# Nanobody mutations at the surface of a BON domain protein

Target, a BON domain-containing protein from Planctomycetota: MHTTDIDIELQLRAMFLVMRLPSLEKITVKVEDSLVELGGSVLTYFEKNVCEDCCRRIEGVLSIHNNIHIEKVHGPQ

Starting nanobody: EVQLVESGGGLVQAGGSLRLFCAASGFTLGNSNAAWLRQAPGKRREWVALILPSGDTAYADSVKDRFTISRDNAKNTVSLQMNSLKPEDTAIYFCARWNKPRIDLWGQGTQVTVSS

Predicted structure:
């Protein structure tokens, strides 16, 4: 059994969907030769770490580049 | 036997709409994760939309708000409504089932061609 780049992306998108964290819907995912590159913005380090943890649970991922940025909060209080 | 068969592809002018269908036989599609993918000439196959057994759906950014994936459990089908079609949507569209960790069933694909 082998896992393709498409398999990795689909599984990751499904994991993000079931987490029910709205920020994860906007995360960009690029998978090439079993290397996962994450991009976009989230609100917390917890959310950034969750995305990376999801990648580590997927069979066939060889490396992870987590380029997700944490948004600076400028809200009213 | 277990198979997926796509239909509904064709030639359409930009701005038009098409509805693709994916019929499953030999298994109950509503118990599986299902997806639509596409492959344009000279490009890698890419994810377009997914639907989970729960009914939760997600879409690639390039088709969000224009495409809708849905499932008809009574007919054992998944469909893709494609609105506001653009020439860059031209591709062979594939229906797929996956059970972690991988896609384990593909259809043969249906061609969608969007002319300007």

The site is mainly a target helix bearing I6, D7, L10, Q11, R13, A14 and L17, with R20 in a loop and E32 on a strand. Numbering is sequential along each chain, without an antibody scheme, and all mutations are in the nanobody. Every structure and binding effect here is a computed estimate, and none has been measured. Each candidate is built on and compared with the current lead, initially the starting nanobody.

## CDR2 and CDR3 along the helix

What does D56L/K100N/P101G do? In CDR2, D56 touches target L17 and forms a salt bridge with R20, while CDR3 residues K100 and P101 touch target Q11 and E59, respectively.

Prediction: The set is neutral, so the lead stays. L56 rests against target L17 and R20, N100 has no stable contact, and G101 grazes D7 and Q11. The salt bridge seems dispensable, though the effects could offset one another.

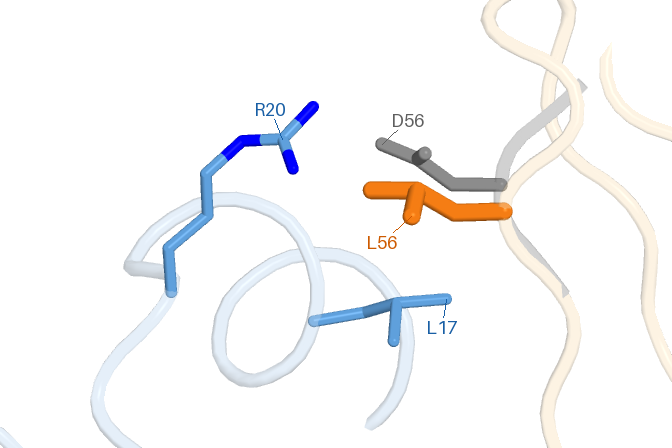
D56L beside target L17 and R20, with the old side chain gray, the new one orange and target residues blue. Each close-up shows one of several predicted models, with close polar atoms joined by dashes; the text goes by what most predictions agree on, which may be fewer bonds.

How does L52Y/D56N/I103V fare? L52 and D56 both meet target L17, and D56 pairs with R20. I103 touches target L10 and hydrogen-bonds to D7 through its backbone.

Prediction: This is a large loss, with no reliable bound arrangement. Tyrosine may crowd the helix, or the shorter valine may cover target L10 poorly.

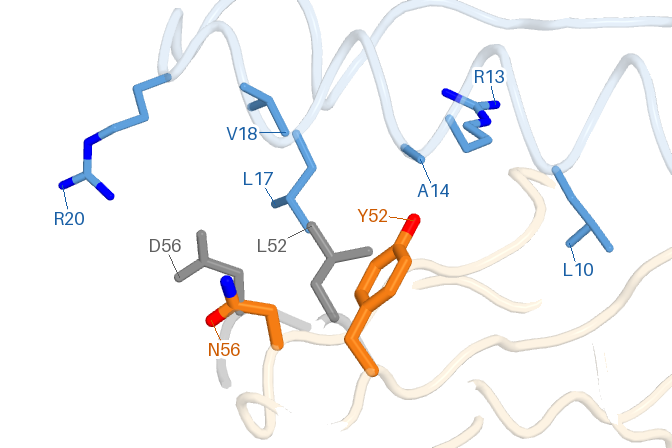
L52Y and D56N near target R13, A14, L17 and R20.

What about L50Y/T57N/K100R? In CDR2, L50 lies against target R13 and T57 grazes L17. K100 touches target Q11.

Prediction: Binding weakens. Y50 hydrogen-bonds to the backbone of target R13 and A14 and reaches L17, while N57 and R100 keep the old contacts. However, nanobody A35 loses target L10 and L52 loses L17, suggesting that the ring displaces its neighbors.

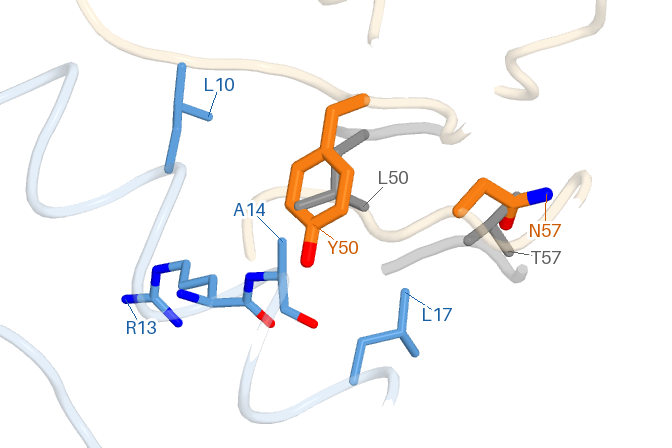
L50Y and T57N near target L10, R13, A14 and L17.

What follows from A35L/K100N/R102F? A35 in CDR1 touches target L10, K100 touches Q11, and R102 touches M1 and D7.

Prediction: The combination is deleterious. L35 keeps target L10, but N100 and F102 only brush Q11 and D7. Nanobody P101 trades target E59 for Q11, and L50 loses R13. Phenylalanine may suit the acidic D7 less well than arginine does.

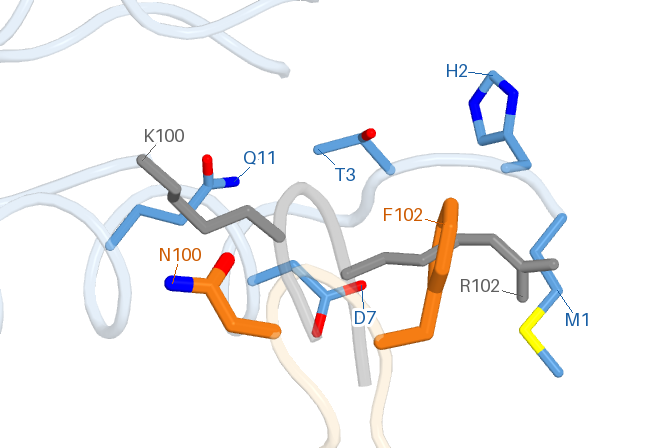
R102F and K100N near target M1, D7 and Q11.

How does L50Y/T57Y/K100F compare? The original residues touch target R13, L17 (faintly) and Q11, respectively.

Prediction: Binding weakens sharply, and no dependable complex emerges. Three added rings may be too bulky, but their effects cannot be separated.

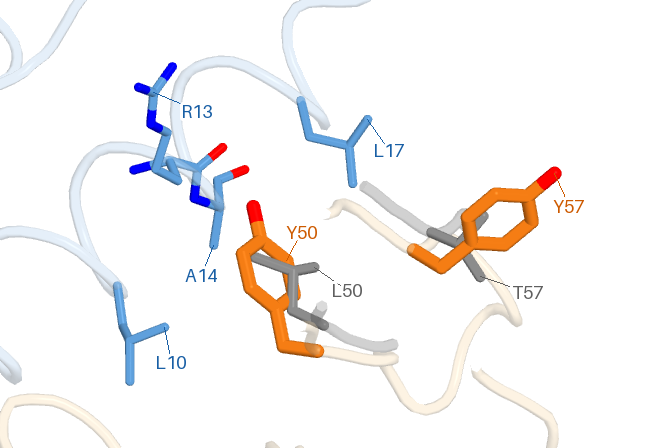
L50Y and T57Y near target L10, R13, A14 and L17.

## CDR1 and the patch around target L10

What is the effect of N33M/W98H/P101G? N33 in CDR1 has no lasting contact, W98 in CDR3 covers target L10 and A14, and P101 touches E59.

Prediction: The set is beneficial and becomes the current lead. M33 takes over target L10 and A14. H98 touches target L10 and Q11 and hydrogen-bonds to the D7 backbone, while G101 skims T3, D7 and Q11. Flexible, nonpolar methionine plausibly fills room left by the smaller ring at 98.

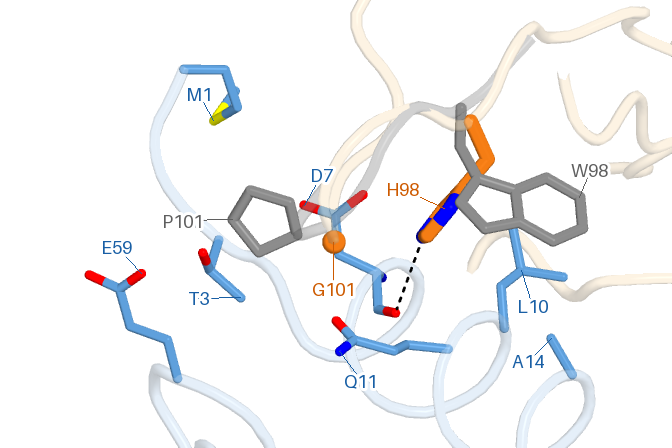
W98H and P101G near target D7, L10, Q11, A14 and E59.

What happens with A35I/D56L/H98F? A35 touches target L10, D56 meets L17 and pairs with R20, and H98 contacts L10, Q11 and the D7 backbone.

Prediction: Binding strengthens, and this candidate takes the lead. I35 touches target L10, L56 touches L17, and F98 lies across D7, L10 and Q11. The salt bridge and histidine's hydrogen bond disappear, as does the contact of framework R45 with target I6. Better nonpolar cover of the target's leucines probably outweighs these losses, though no single mutation can be credited.

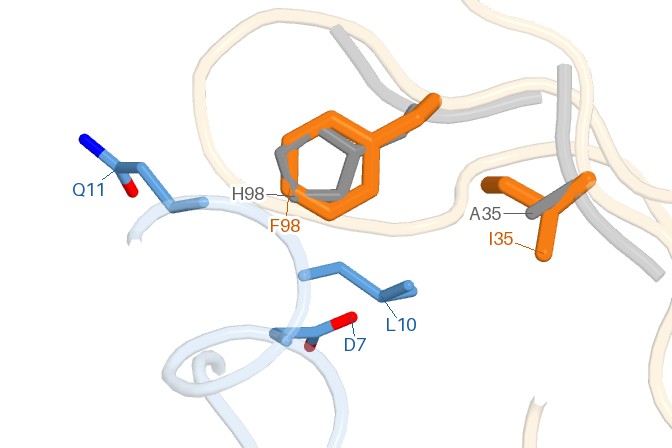
H98F and A35I beside target D7, L10 and Q11.

What does L29V/M33N/I35A do in CDR1? L29 has no regular target contact, M33 touches target L10 and A14, and I35 touches L10.

Prediction: The result is a loss. V29 and N33 make no stable contact, and A35 only grazes target L10. Nanobody R45 regains target I6 and L50 meets R13 and A14, apparently too little to offset the thinner cover on L10.

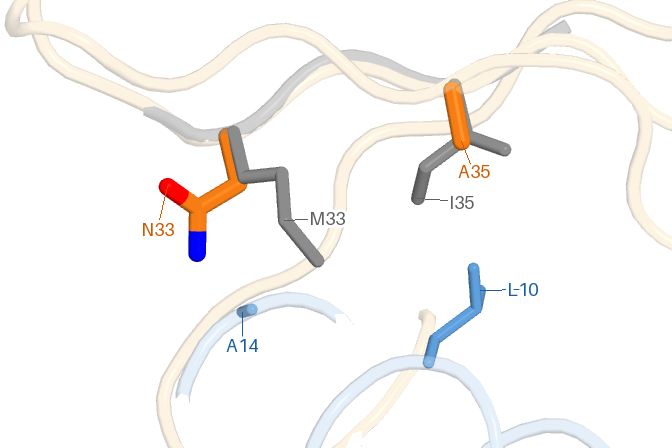
M33N and I35A beside target L10 and A14.

And S32Y/A34M/I35A? Neither S32 nor A34 consistently touches the target, while I35 rests on target L10.

Prediction: This set is neutral and is not carried forward. Y32 and M34 form no lasting contacts, and A35 again grazes target L10. Since I35A is tolerated here, M33N is the likelier cause of the previous loss, although L29V may contribute.

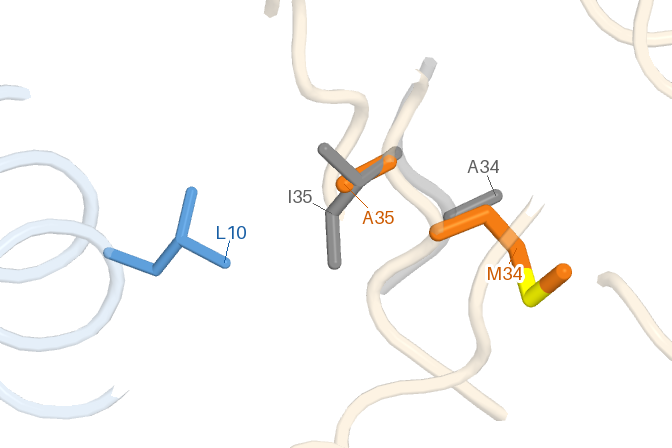
I35A and A34M with target L10.

## CDR3 against target D7

How does L50D/R102G/I103F fare? L50 now skims target L10, R13 and L17, and R102 touches D7. I103 touches target L10 and bonds to D7 through its backbone.

Prediction: It is strongly deleterious, leaving no trustworthy placement. Aspartate puts a charge near nonpolar surface, glycine removes a side chain from target D7, and phenylalanine adds bulk. Any of these could be responsible.

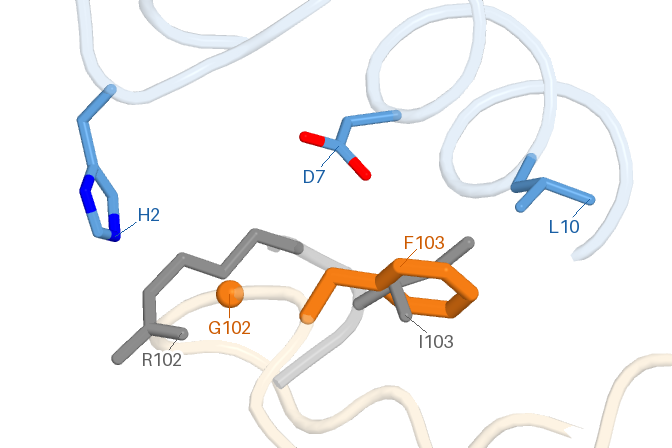
I103F and R102G overlaid on the earlier design's pose, near target H2, D7 and L10.

What comes of F98I/R102S/I103N? F98 spans target D7, L10 and Q11, R102 touches D7, and I103 engages D7 and L10.

Prediction: Binding falls steeply, and the docking is uncertain. Losing the ring and placing polar asparagine at 103 probably leaves target L10 poorly covered, while serine offers D7 no positive charge.

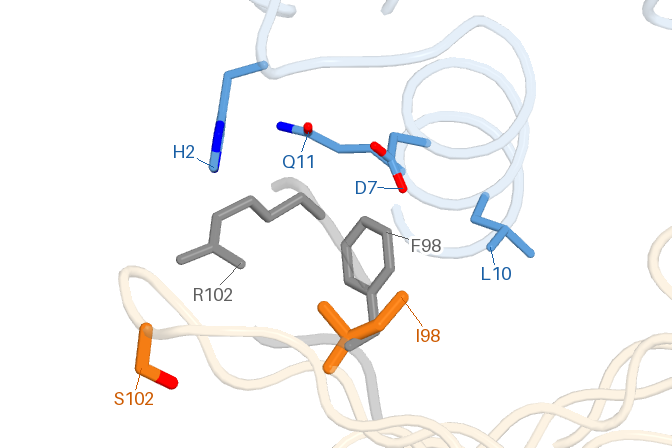
F98I and R102S overlaid on the earlier design's pose, near target H2, D7, L10 and Q11.

What about L50Y/F98V/I103F? L50 lightly meets target L10, R13 and L17. F98 and I103 both contact target D7 and L10, and F98 also reaches Q11.

Prediction: The loss is large, without a credible bound structure. All three positions stay largely nonpolar, so shape may matter as much as hydrophobicity.

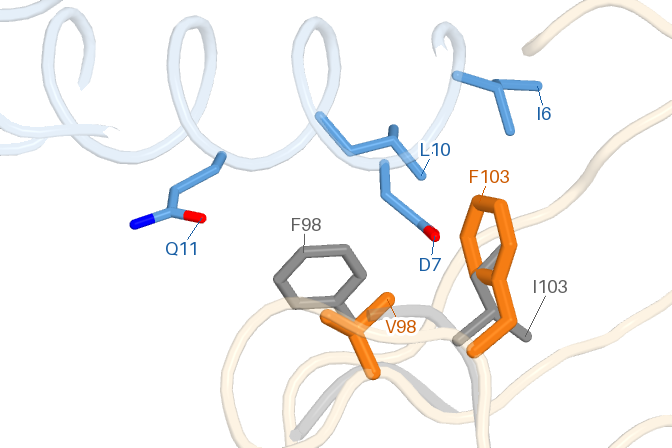
I103F and F98V overlaid on the earlier design's pose, near target I6, D7, L10 and Q11.

## The loops from target L10 to L17

What is the effect of M33L/L56G/R102K? M33 touches target L10 and A14, L56 touches L17, and R102 touches D7.

Prediction: Binding weakens greatly. L33 just brushes target A14, G56 brushes L17, and K102 brushes M1 and D7. Each replacement is shorter, which likely loosens all three loops' hold despite the retained positive charge.

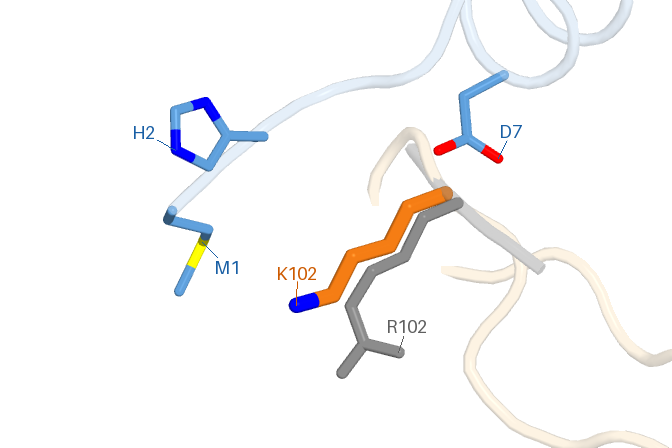
R102K near target M1, H2 and D7.

How does L52I/A58V/G101S compare? L52 touches target A14 and L17, A58 in CDR2 touches L17, and G101 skims T3, D7 and Q11.

Prediction: The set is deleterious. I52 keeps only target L17, V58 grazes R13 and L17, and S101 grazes D7 and Q11. Framework L37 also loses target I6. Branching close to the backbone at 52 and 58 may hinder a snug fit.

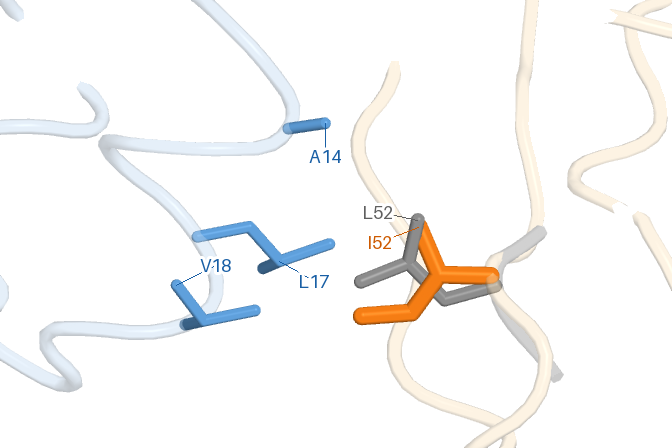
L52I beside target A14, L17 and V18.

What does I35L/L56M/F98Y do? I35 rests on target L10, L56 on L17, and F98 on D7, L10 and Q11.

Prediction: This is a large loss. All three keep their contacts, M56 adds target R20, and Y98 adds a hydrogen bond to the D7 backbone. Nanobody M33 loses target A14, but the contacts hardly explain so big a drop.

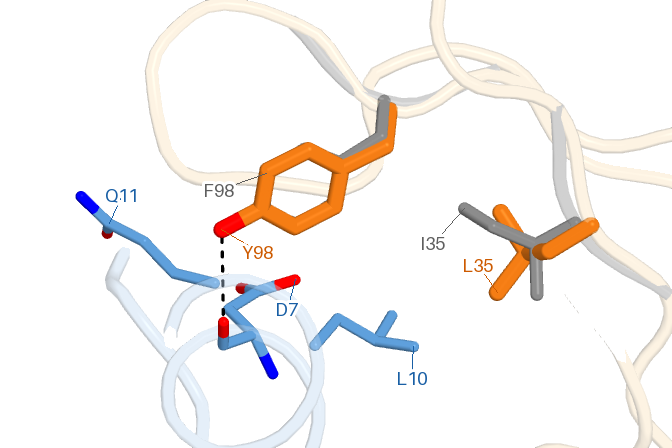
F98Y and I35L beside target D7, L10 and Q11.

What happens with L52M/G101T/R102P? L52 touches target A14 and L17, G101 skims T3, D7 and Q11, and R102 touches D7.

Prediction: The set is highly deleterious, and no convincing complex forms. Replacing flexible glycine and adding rigid proline may distort CDR3 next to the backbone bond of I103, though L52M could also matter.

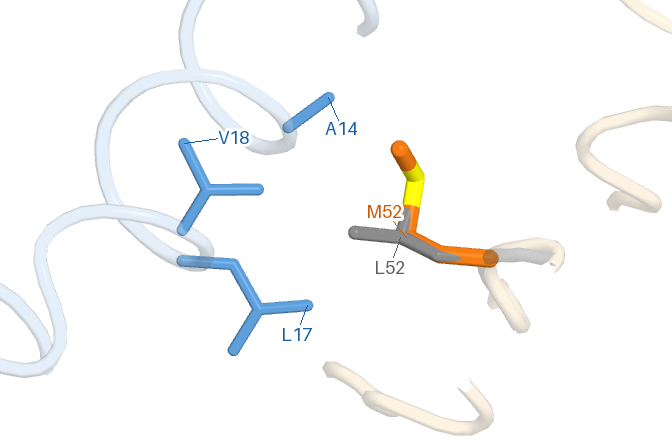
L52M overlaid on the earlier design's pose, near target A14, L17 and V18.

## What the target wants

The best design carries N33M/A35I/D56L/W98F/P101G. It is predicted to bind far better than the start, with moderate confidence in the modelled interface.

Its sequence: EVQLVESGGGLVQAGGSLRLFCAASGFTLGNSMAIWLRQAPGKRREWVALILPSGLTAYADSVKDRFTISRDNAKNTVSLQMNSLKPEDTAIYFCARFNKGRIDLWGQGTQVTVSS

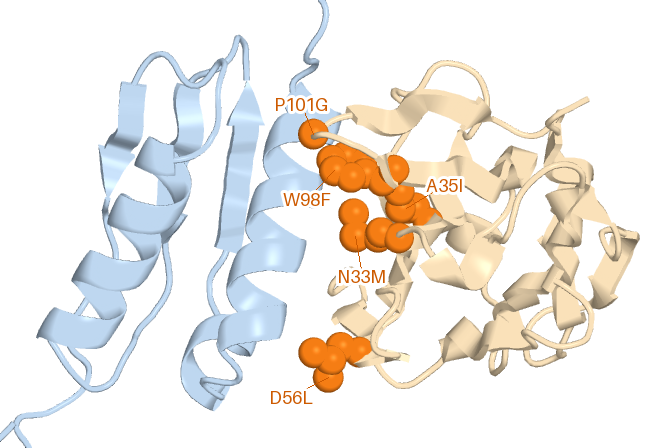
The whole final complex, with the target pale blue, the nanobody pale orange and side chains that differ from the start as orange spheres.

The predictions favor well-fitted nonpolar cover along the helix. Nanobody M33, I35, F98 and I103 surround target L10, with methionine also reaching A14, and position 35 appears to tolerate alanine. Nanobody L52, L56 and A58 cover target L17, where a salt bridge to nearby R20 seems unnecessary.

Target D7 is best served by the long, positive R102 and the backbone hydrogen bond of I103. In the framework, never varied here, L37 touches target I6, R44 forms a salt bridge with E32, and W47 hydrogen-bonds to E9 while touching L10 and R13.

Every candidate that replaces nanobody L50, L52, R102 or I103 is predicted to lose, as is every one that replaces F98, although these mutations always come with others. The predictions argue against tyrosine or aspartate at 50, shorter residues at 33 or 102, and counting on an extra hydrogen bond to make up for disturbed packing.